The target is an orphan protein from Photobacterium, and the sequence shown may be only one of its domains: MKLVRHSYDADLELQHIYIEVHAERYHHLKAFIEAYYCFTHAAVTKQDKPDWQAIFDVGIRTTNAAKIMDRKLLVKDMLVPLSVLIGYMKTMVRDDVLTIEGLRNLLNKQLKYVVMTRKEYAYLTKQGLRDAMPISFYQREHKYYKQISARYDVAGITLVE
The binder is a 91-residue minibinder, which began as: MSKEERKLKRYIRLLKVINKVWKSYEKYGKLSELTEKSLKKNYKFTKFQIIKAFKKIKIPFLEDLKKKIKEAVDEEYFLDIVKDLEKELKK

The two are predicted to dock like this:
């Protein structure tokens, strides 16, 4: 049954991510995270392998990206940047509280890919928001405090509901 | 608990996860080249960290296990020694 098989494959990738983080190896972690996302969102080939291109079909789109059919004009962006997710994982390992279920909970809540236009991605890059949260994300009094969408909120990027 | 004992317990846990993944792998026969390479590298790293931490622990009743793990010639024997070590650390 494909649903049961995808759940098992997702758990396998989750355990790989757990192993990599505890071994303090981060520069290949992106591939395991992408595979985990694919399996949990049924973005798989006919051979039940991760289909990263299928994310253009199943991913949340920005309102500007929703108008574009040509995938060459679209990119996939992490709602919470990889560096921020890795930072959370590092802290949890340091504090000896990163369990497999804790890692699953973190990824299920904060690992989200958004299909946006190349222009939107270039604007994020120009604003220094490609790989970092805005300062407002860390300001306790700010409305964007701890909001996973903070980069988009600052940049004026809206998502299709 | 000493710093070395905490590291040893952490890496024994990690070794268990690595072995679980390998066992699942044998059951389903699906391992990408990247995943296999990563798993082998992480196993070697974890084994090294266990041995390194164990050498630094000064607990007399573990001296026999220290000799055995240094002389372990295959992975099954190594894993048996680690199992005995984990049992002794819980005392």
């Amino acid at each position: 049954m494909k649903l049961v098989r995808h759940s098992y494959d997702a758990d396998l990738e989750l355990q790989h991510i757990y192993i990599e983080v505890h071994a303090e190896r981060y520069h290949h972690l992106k591939a395991f995270i992408e595979a985990y996302y694919c399996f949990t969102h049924a973005a798989v080939t006919k051979q039940d392998k991760p289909d990263w291109q299928a994310i253009f079909d199943v991913g949340i789109r920005t309102t500007n990206a929703a108008k574009i059919m040509d995938r060459k004009l679209l990119v996939k962006d992490m709602l919470v940047p990889l560096s921020v997710l890795i930072g959370y994982m590092k802290t949890m390992v340091r504090d000896d509280v990163l369990t497999i279920e804790g890692l699953r909970n973190l990824l299920n809540k904060q690992l989200k890919y958004v299909v946006m236009t190349r222009k939107e991605y270039a604007y994020l890059t120009k604003q220094g928001l490609r790989d970092a949260m805005p300062i407002s994300f860390y300001q306790r009094e700010h409305k964007y405090y701890k909001q996973i969408s903070a980069r988009y909120d600052v940049a004026g990027i809206t998502l299709v509901e | 608990m000493s710093k070395e004992e905490r590291k040893l317990k952490r890496y024994i846990r990690l070794l268990k996860v690595i072995n679980k993944v390998w066992k699942s792998y044998e059951k389903y026969g699906k391992l990408s080249e990247l995943t296999e390479k990563s798993l082998k590298k992480n196993y070697k790293f974890t084994k090294f960290q266990i041995i390194k931490a164990f050498k630094k622990i000064k607990i007399p009743f573990l001296e026999d296990l220290k000799k055995k793990i240094k002389e372990a010639v295959d992975e099954e024997y190594f894993l048996d020694i680690v199992k005995d070590l984990e049992k002794e650390l819980k005392k």

The site on the target was largely helical. Its helices contributed R5, Y8, D9, L12, Q15, H16, Y18, I19, E20, H22, A23, H28, A31, F32, V93 and R94, and its loops added R25 and D96. The surface was therefore mixed, with greasy patches around I19, A23 and F32 set among histidines and charged side chains. The binder met it with two helices. On helix 1, R10 and R13 formed salt bridges with target E24 and D96, while L14, V17, I18, V21 and Y28 supplied mostly nonpolar contacts. On helix 2, L34, T35, L39 and F45 lay against the target, S38 hydrogen-bonded to E20, and N42 hydrogen-bonded to both E20 and R25. All structures here are modelled, and each change in binding is inferred from how a structure prediction model scored that variant's interface, not from an experiment. Each variant was built on the working design, meaning the best predicted binder up to that point.

The first variant carried S24->A + T35->S. S24, on helix 1, made only light contact with target Y8 and L12. T35, on helix 2, rested against H16. With both mutations in place, the binder appears to outbind the starting design by a wide margin, as predicted, and it became the working design. A24 kept a slight contact with L12, while S35 now hydrogen-bonded to H16. That new polar contact may have contributed, but the pair does not show how much each mutation gave.

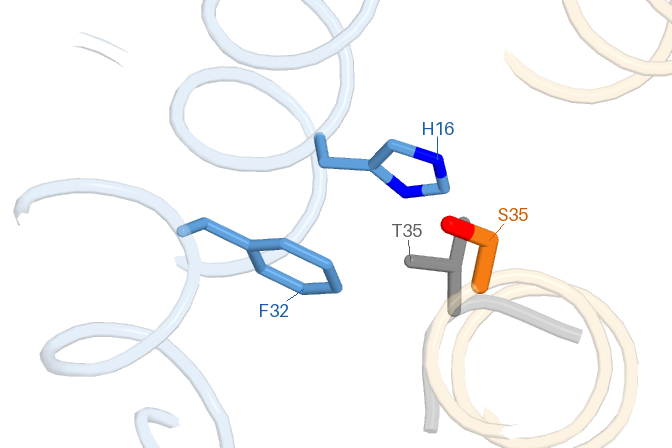
Close-up of T35->S, with the old side chain in gray, the new one in orange and target residues H16 and F32 in blue. Throughout, dashed lines are the polar contacts of just the one model drawn; the text follows the consensus of the predictions, so the two can differ.

The next variant was R10->L. R10 sat near the start of helix 1, where it formed a salt bridge with target E24 and lay against V93. Versus the working design, the R10->L variant is probably the weaker binder, by prediction, and R10 was kept. L10 made only a glancing contact with H22. The likely reason is charge: leucine cannot form a salt bridge with an acidic residue.

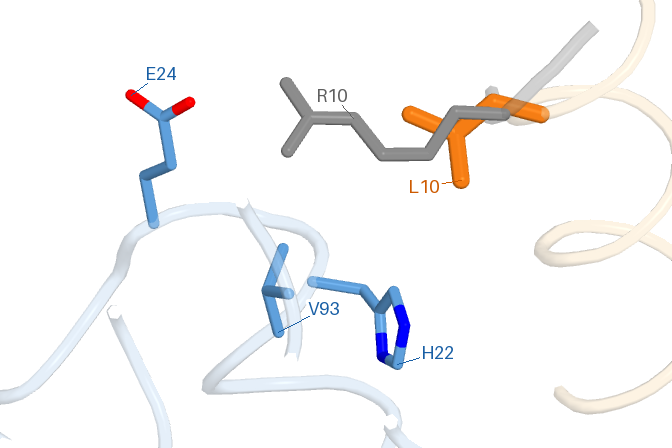
Close-up of R10->L with target residues H22, E24 and V93.

R13->K + I18->A came next, both on helix 1. R13 held a salt bridge with target D96, and I18 packed against I19. The R13->K + I18->A variant shows much poorer predicted binding, and the working design stood. K13 only grazed Y18, despite keeping a positive charge, and A18 retained a faint contact with I19. R10 also lost its contact with V93, and N42 lost its hydrogen bonds to E20 and R25. Alanine offers less nonpolar surface than isoleucine, which may explain part of the loss, but the two mutations cannot be separated.

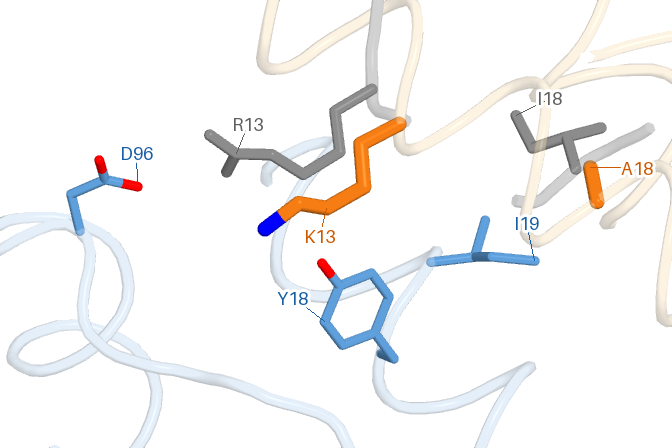
Close-up of R13->K + I18->A with target residues Y18, I19 and D96.

D64->E tested a position on helix 3, away from the interface, where D64 had no steady contact with the target. With D64->E in place, the binder appears to match the working design in predicted binding, and the mutation was not carried forward. E64 had no steady contact either. The swap kept the negative charge and lay outside the interface, so little change would be expected.

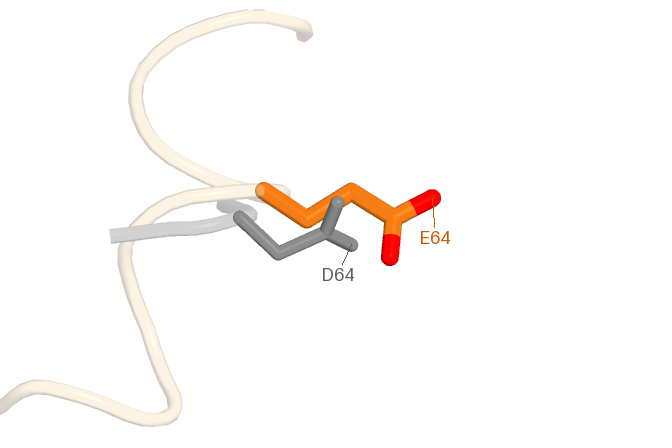
Close-up of D64->E, where no target residue lies close enough to be drawn.

S35->T returned helix 2 position 35 to its original residue, this time with A24 in place. S35 was hydrogen-bonded to target H16. Versus the working design, the S35->T variant is probably the weaker binder, according to the model, and serine stayed. T35 lay against H16 without the hydrogen bond. Y25 also lost its hydrogen bond to H16, and F45 its contact with R25, although V21 gained I19, Y28 gained D9 and S38 gained a hydrogen bond to H16. Threonine's extra methyl group may suit this spot less well. Because this variant changed one residue, it ties a predicted benefit to serine at 35.

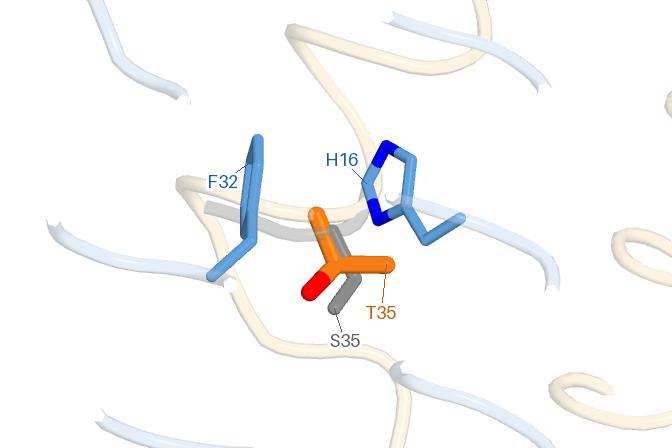
Close-up of S35->T with target residues H16 and F32.

R13->D + L31->I then changed one interface residue and one loop residue. R13 still formed its salt bridge with target D96, and L31 had no steady contact with the target. The R13->D + L31->I variant shows better predicted binding, so both mutations entered the working design. Neither D13 nor I31 touched the target steadily, and the only contact gained was S35 resting against H16. The contacts do not explain this result: a salt bridge disappeared and an acidic side chain took its place, yet the prediction improved. Nor does the pair show which mutation mattered.

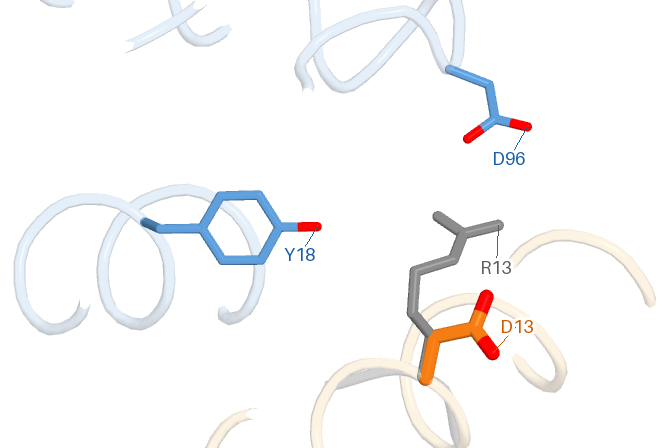
Close-up of R13->D with target residues Y18 and D96.

V21->W + F45->Y enlarged one side chain on helix 1 and added a hydroxyl to another on helix 2. V21 lay against target Q15, and F45 against A23 and R25. With V21->W + F45->Y in place, the binder appears to underperform the working design by a wide margin, as modelled, and neither mutation was kept. The model could not place W21 or Y45 with confidence, so their contacts cannot be read. Tryptophan is far larger than valine and may not have fitted, though the pair leaves the blame undivided.

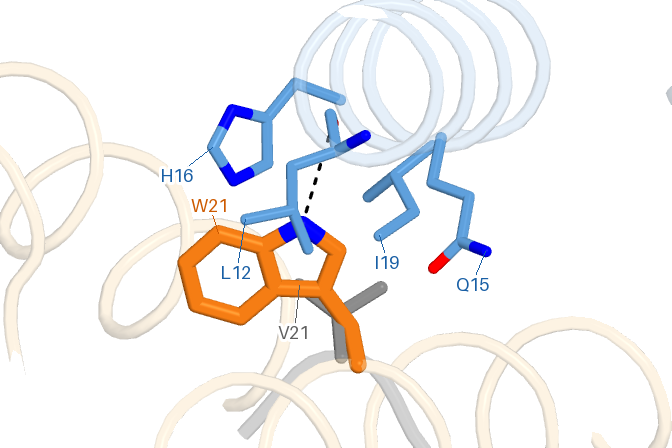
Close-up of V21->W with target residues L12, Q15, H16 and I19.

L14->V trimmed a side chain in the middle of the helix 1 contact surface. L14 reached target Y18, I19, H22 and A23. Versus the working design, the L14->V variant is probably the stronger binder, by prediction, and V14 was carried forward. V14 itself kept only H22. Around it, however, R10 exchanged its salt bridge with E24 for one with D96 and hydrogen-bonded to the backbone of V93, while Y11 hydrogen-bonded to the backbone of H22. R10 no longer lay against V93, nor F45 against R25. One plausible reading is that the smaller side chain left room for these polar contacts.

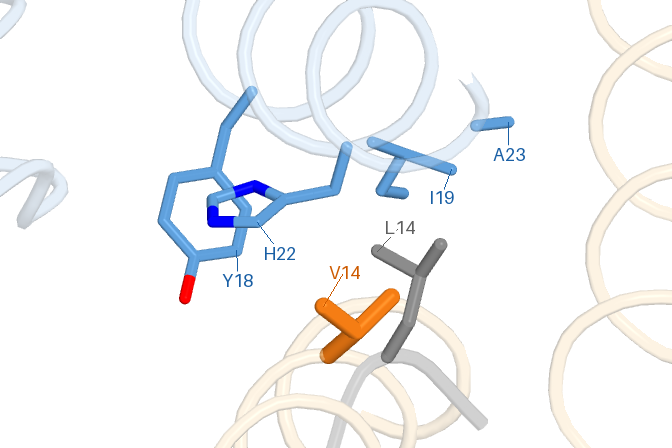
Close-up of L14->V with target residues Y18, I19, H22 and A23.

F45->Y was then tried alone. F45, on helix 2, lay against target A23. The F45->Y variant shows poorer predicted binding, and phenylalanine was retained. Y45 still met A23, but Y28 on helix 1 lost its hydrogen bond to R5. The added hydroxyl is polar and gained no partner on the target, which may have made it a poor match for a contact with alanine.

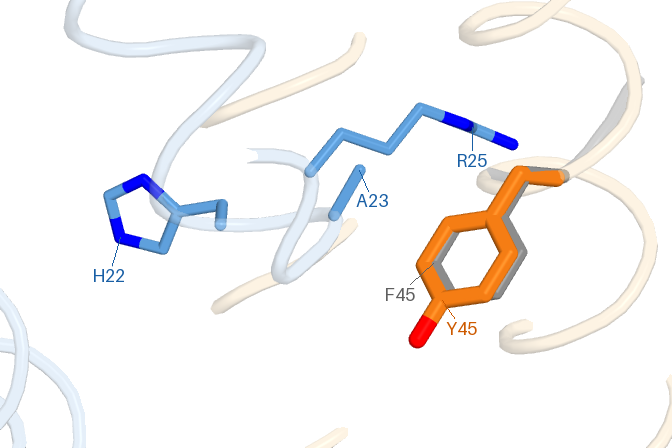
Close-up of F45->Y with target residues H22, A23 and R25.

V17->T + K20->L changed two helix 1 residues. V17 packed against target Q15, Y18 and I19, whereas K20 made only slight contact with Q15. With V17->T + K20->L in place, the binder appears to underperform the working design, again by prediction, and both mutations were dropped. T17 reached the same three residues, and L20 touched Q15 as lightly as the lysine had. Threonine is more polar than valine, a possible drawback beside I19, but the pair alone cannot assign the loss.

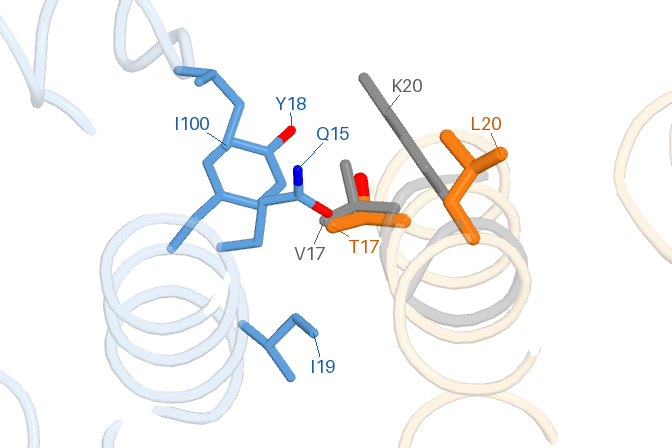
Close-up of V17->T + K20->L with target residues Q15, Y18, I19 and I100.

V17->I kept the same position nonpolar but made it bulkier. V17 was still in contact with target Q15, Y18 and I19. Versus the working design, the V17->I variant is probably the weaker binder, in the model's estimate, and valine remained. I17 met the same three residues, while Y28 lost both its hydrogen bond to R5 and its packing there. The extra bulk may have fitted slightly less well, although the contacts at position 17 do not show it.

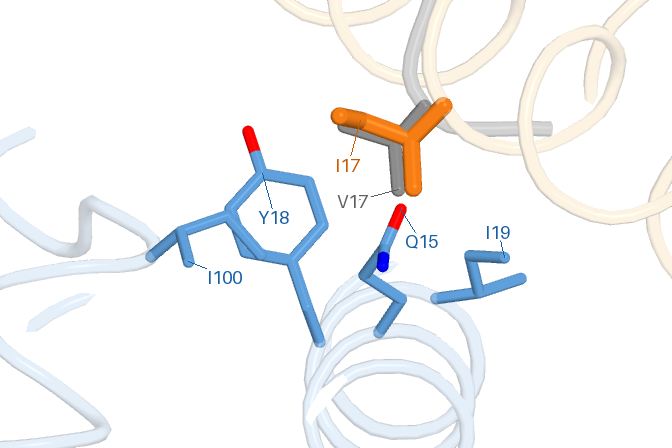
Close-up of V17->I with target residues Q15, Y18, I19 and I100.

L39->F + F45->R altered two helix 2 residues. L39 lay against target H16, and F45 against A23. The L39->F + F45->R variant shows much poorer predicted binding, and neither mutation was adopted. F39 had no steady contact. R45 lay against A23 and hydrogen-bonded to its backbone, but it also sat near R25, and two positive charges repel. Elsewhere, A24 gained L12, while Y11 lost its hydrogen bond to the backbone of H22, Y25 its contact with L12, and Y28 its hydrogen bond to R5. The charge clash probably contributed, but the share due to F39 is unknown.

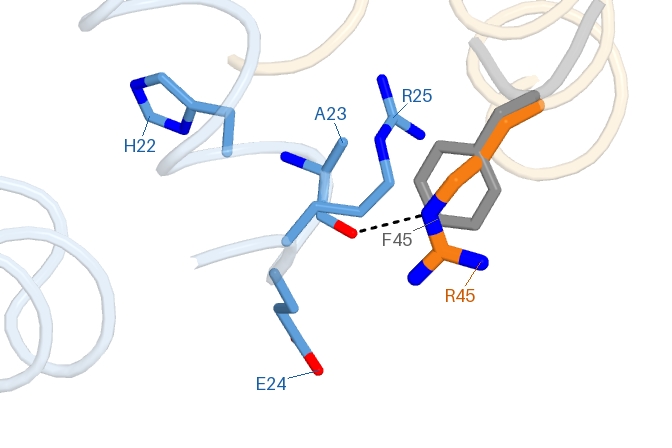
Close-up of F45->R with target residues H22, A23, E24 and R25.

V17->T was also tested without a change at position 20. V17 packed as before against target Q15, Y18 and I19. With V17->T alone in place, the binder appears to underperform the working design in predicted binding, and valine was kept. T17 held the same three contacts, but Y11 lost its hydrogen bond to the backbone of H22. Threonine's polarity again offers a possible reason. This variant shows that threonine is enough to lower the prediction without K20->L.

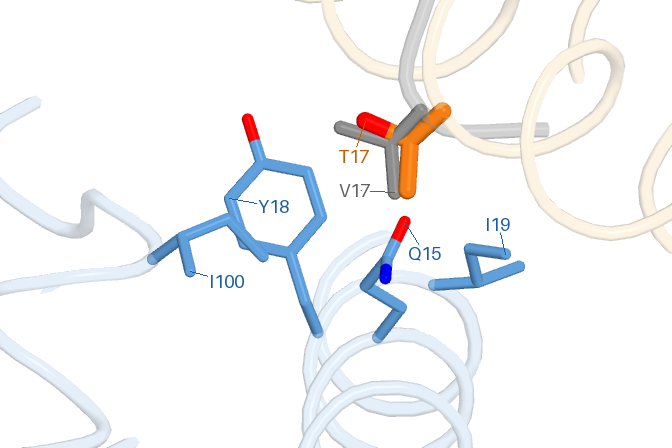
Close-up of V17->T alone with target residues Q15, Y18, I19 and I100.

V17->A + F45->V shortened side chains on both contacting helices. V17 touched target Q15, Y18 and I19, and F45 touched A23. Versus the working design, the V17->A + F45->V variant is probably much the weaker binder, as computed, and it was set aside. A17 lost Q15, and V45 was left with a slight contact with R25. R10 lost both its salt bridge with D96 and its hydrogen bond to the backbone of V93, and Y11 its hydrogen bond to the backbone of H22. The smaller side chains probably gave up useful nonpolar contact, in proportions the pair does not reveal.

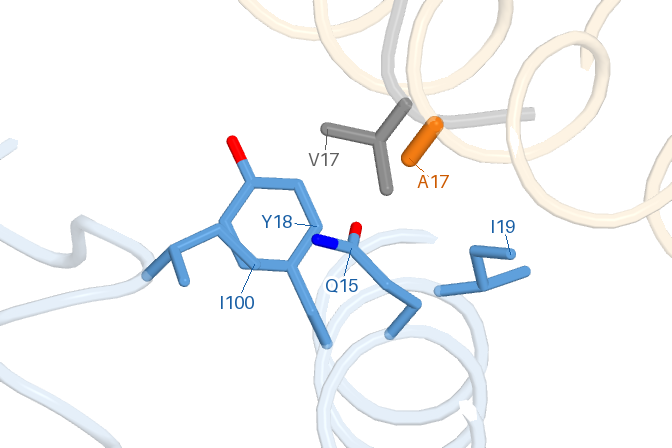
Close-up of V17->A with target residues Q15, Y18, I19 and I100.

V21->I + Y25->F changed two helix 1 residues one turn apart. V21 lay against target Q15, while Y25 packed against L12 and H16 and hydrogen-bonded to H16. The V21->I + Y25->F variant shows poorer predicted binding, and the original pair stayed. I21 touched Q15 and H16, but F25 kept only a weak contact with H16. V14 gained I19, A24 gained L12 and S38 gained a hydrogen bond to H16, while Y28 lost its hydrogen bond to R5. Phenylalanine lacks the hydroxyl needed to replace tyrosine's hydrogen bond, a likely but unisolated cause.

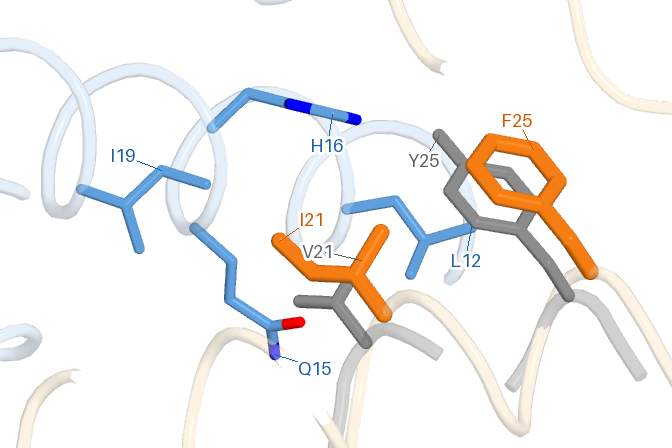
Close-up of V21->I + Y25->F with target residues L12, Q15, H16 and I19.

R10->K + V14->R placed two basic residues one turn apart on helix 1. R10 lay against target H22, hydrogen-bonded to the backbone of V93 and formed a salt bridge with D96. V14 packed against H22. With R10->K + V14->R in place, the binder appears to underperform the working design by a wide margin, by prediction, and neither mutation was kept. K10 came only loosely near D96. R14 packed against H22 and hydrogen-bonded to its backbone, but Y11 lost its own hydrogen bond there, V17 lost Q15 and F45 lost A23. Exchanging a small nonpolar residue for a large charged one may have disturbed the packing, though the pair does not isolate that effect.

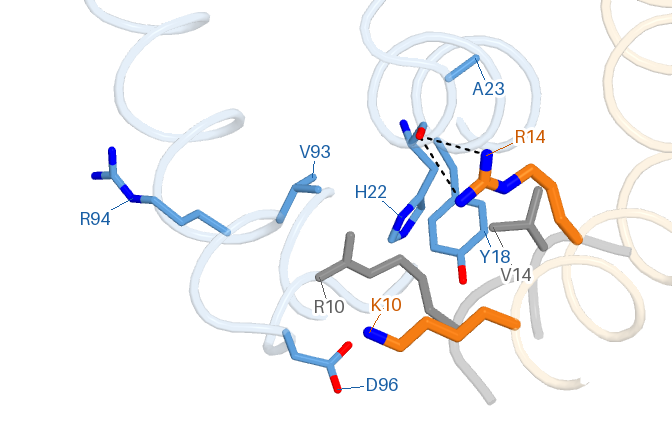
Close-up of R10->K + V14->R with target residues Y18, H22, A23, V93, R94 and D96.

The best predicted binder overall was therefore the L14->V design, which also carried S24->A, T35->S, R13->D and L31->I: MSKEERKLKRYIDVLKVINKVWKAYEKYGKISELSEKSLKKNYKFTKFQIIKAFKKIKIPFLEDLKKKIKEAVDEEYFLDIVKDLEKELKK

It was predicted to bind far better than the starting design, with a confidently modelled interface.

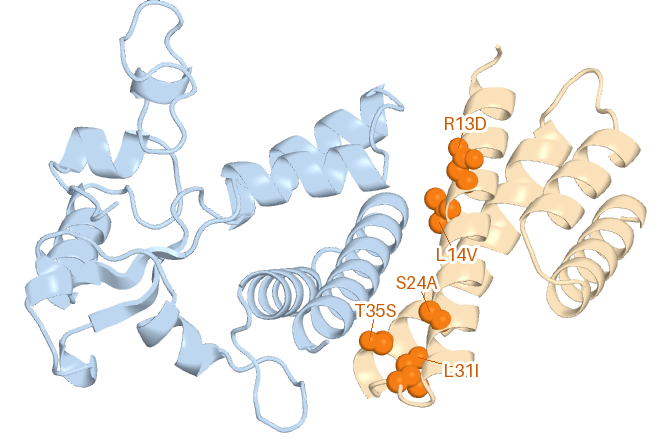
The whole final complex, with the target in pale blue, the binder in pale orange and the side chains that differ from the start as orange spheres.

Taken together, the predictions favor a binder that sets compact nonpolar side chains against this target and surrounds them with well-placed polar groups. On helix 1, position 17 favored valine: threonine and isoleucine each lowered the prediction alone, and alanine did so in a pair. Position 14 favored valine over leucine, while arginine there appeared only in a much poorer pair. Position 10 favored arginine, which could pair with E24 or D96; leucine was poorer, and lysine was tested only alongside V14->R. Retaining V21, I18 and Y25 is also favored, but more tentatively, since their replacements were always tested in pairs.

On helix 2, position 35 favored serine, whose small hydroxyl could hydrogen-bond to H16, over threonine. Position 45 favored phenylalanine against A23: tyrosine was poorer even alone, and the pairs containing arginine or valine did much worse. L39 looks worth keeping beside H16, though only a paired change tested it. S38 and N42 supplied hydrogen bonds to E20 and R25 in the final model but were never varied.

The predictions advise against oversized side chains at position 21, added polarity at 17 or 45, and positive charge near R25, with the evidence on 21 and on charge coming only from pairs. Position 13 is a caution against counting salt bridges, because aspartate there, together with I31, improved the prediction despite losing one.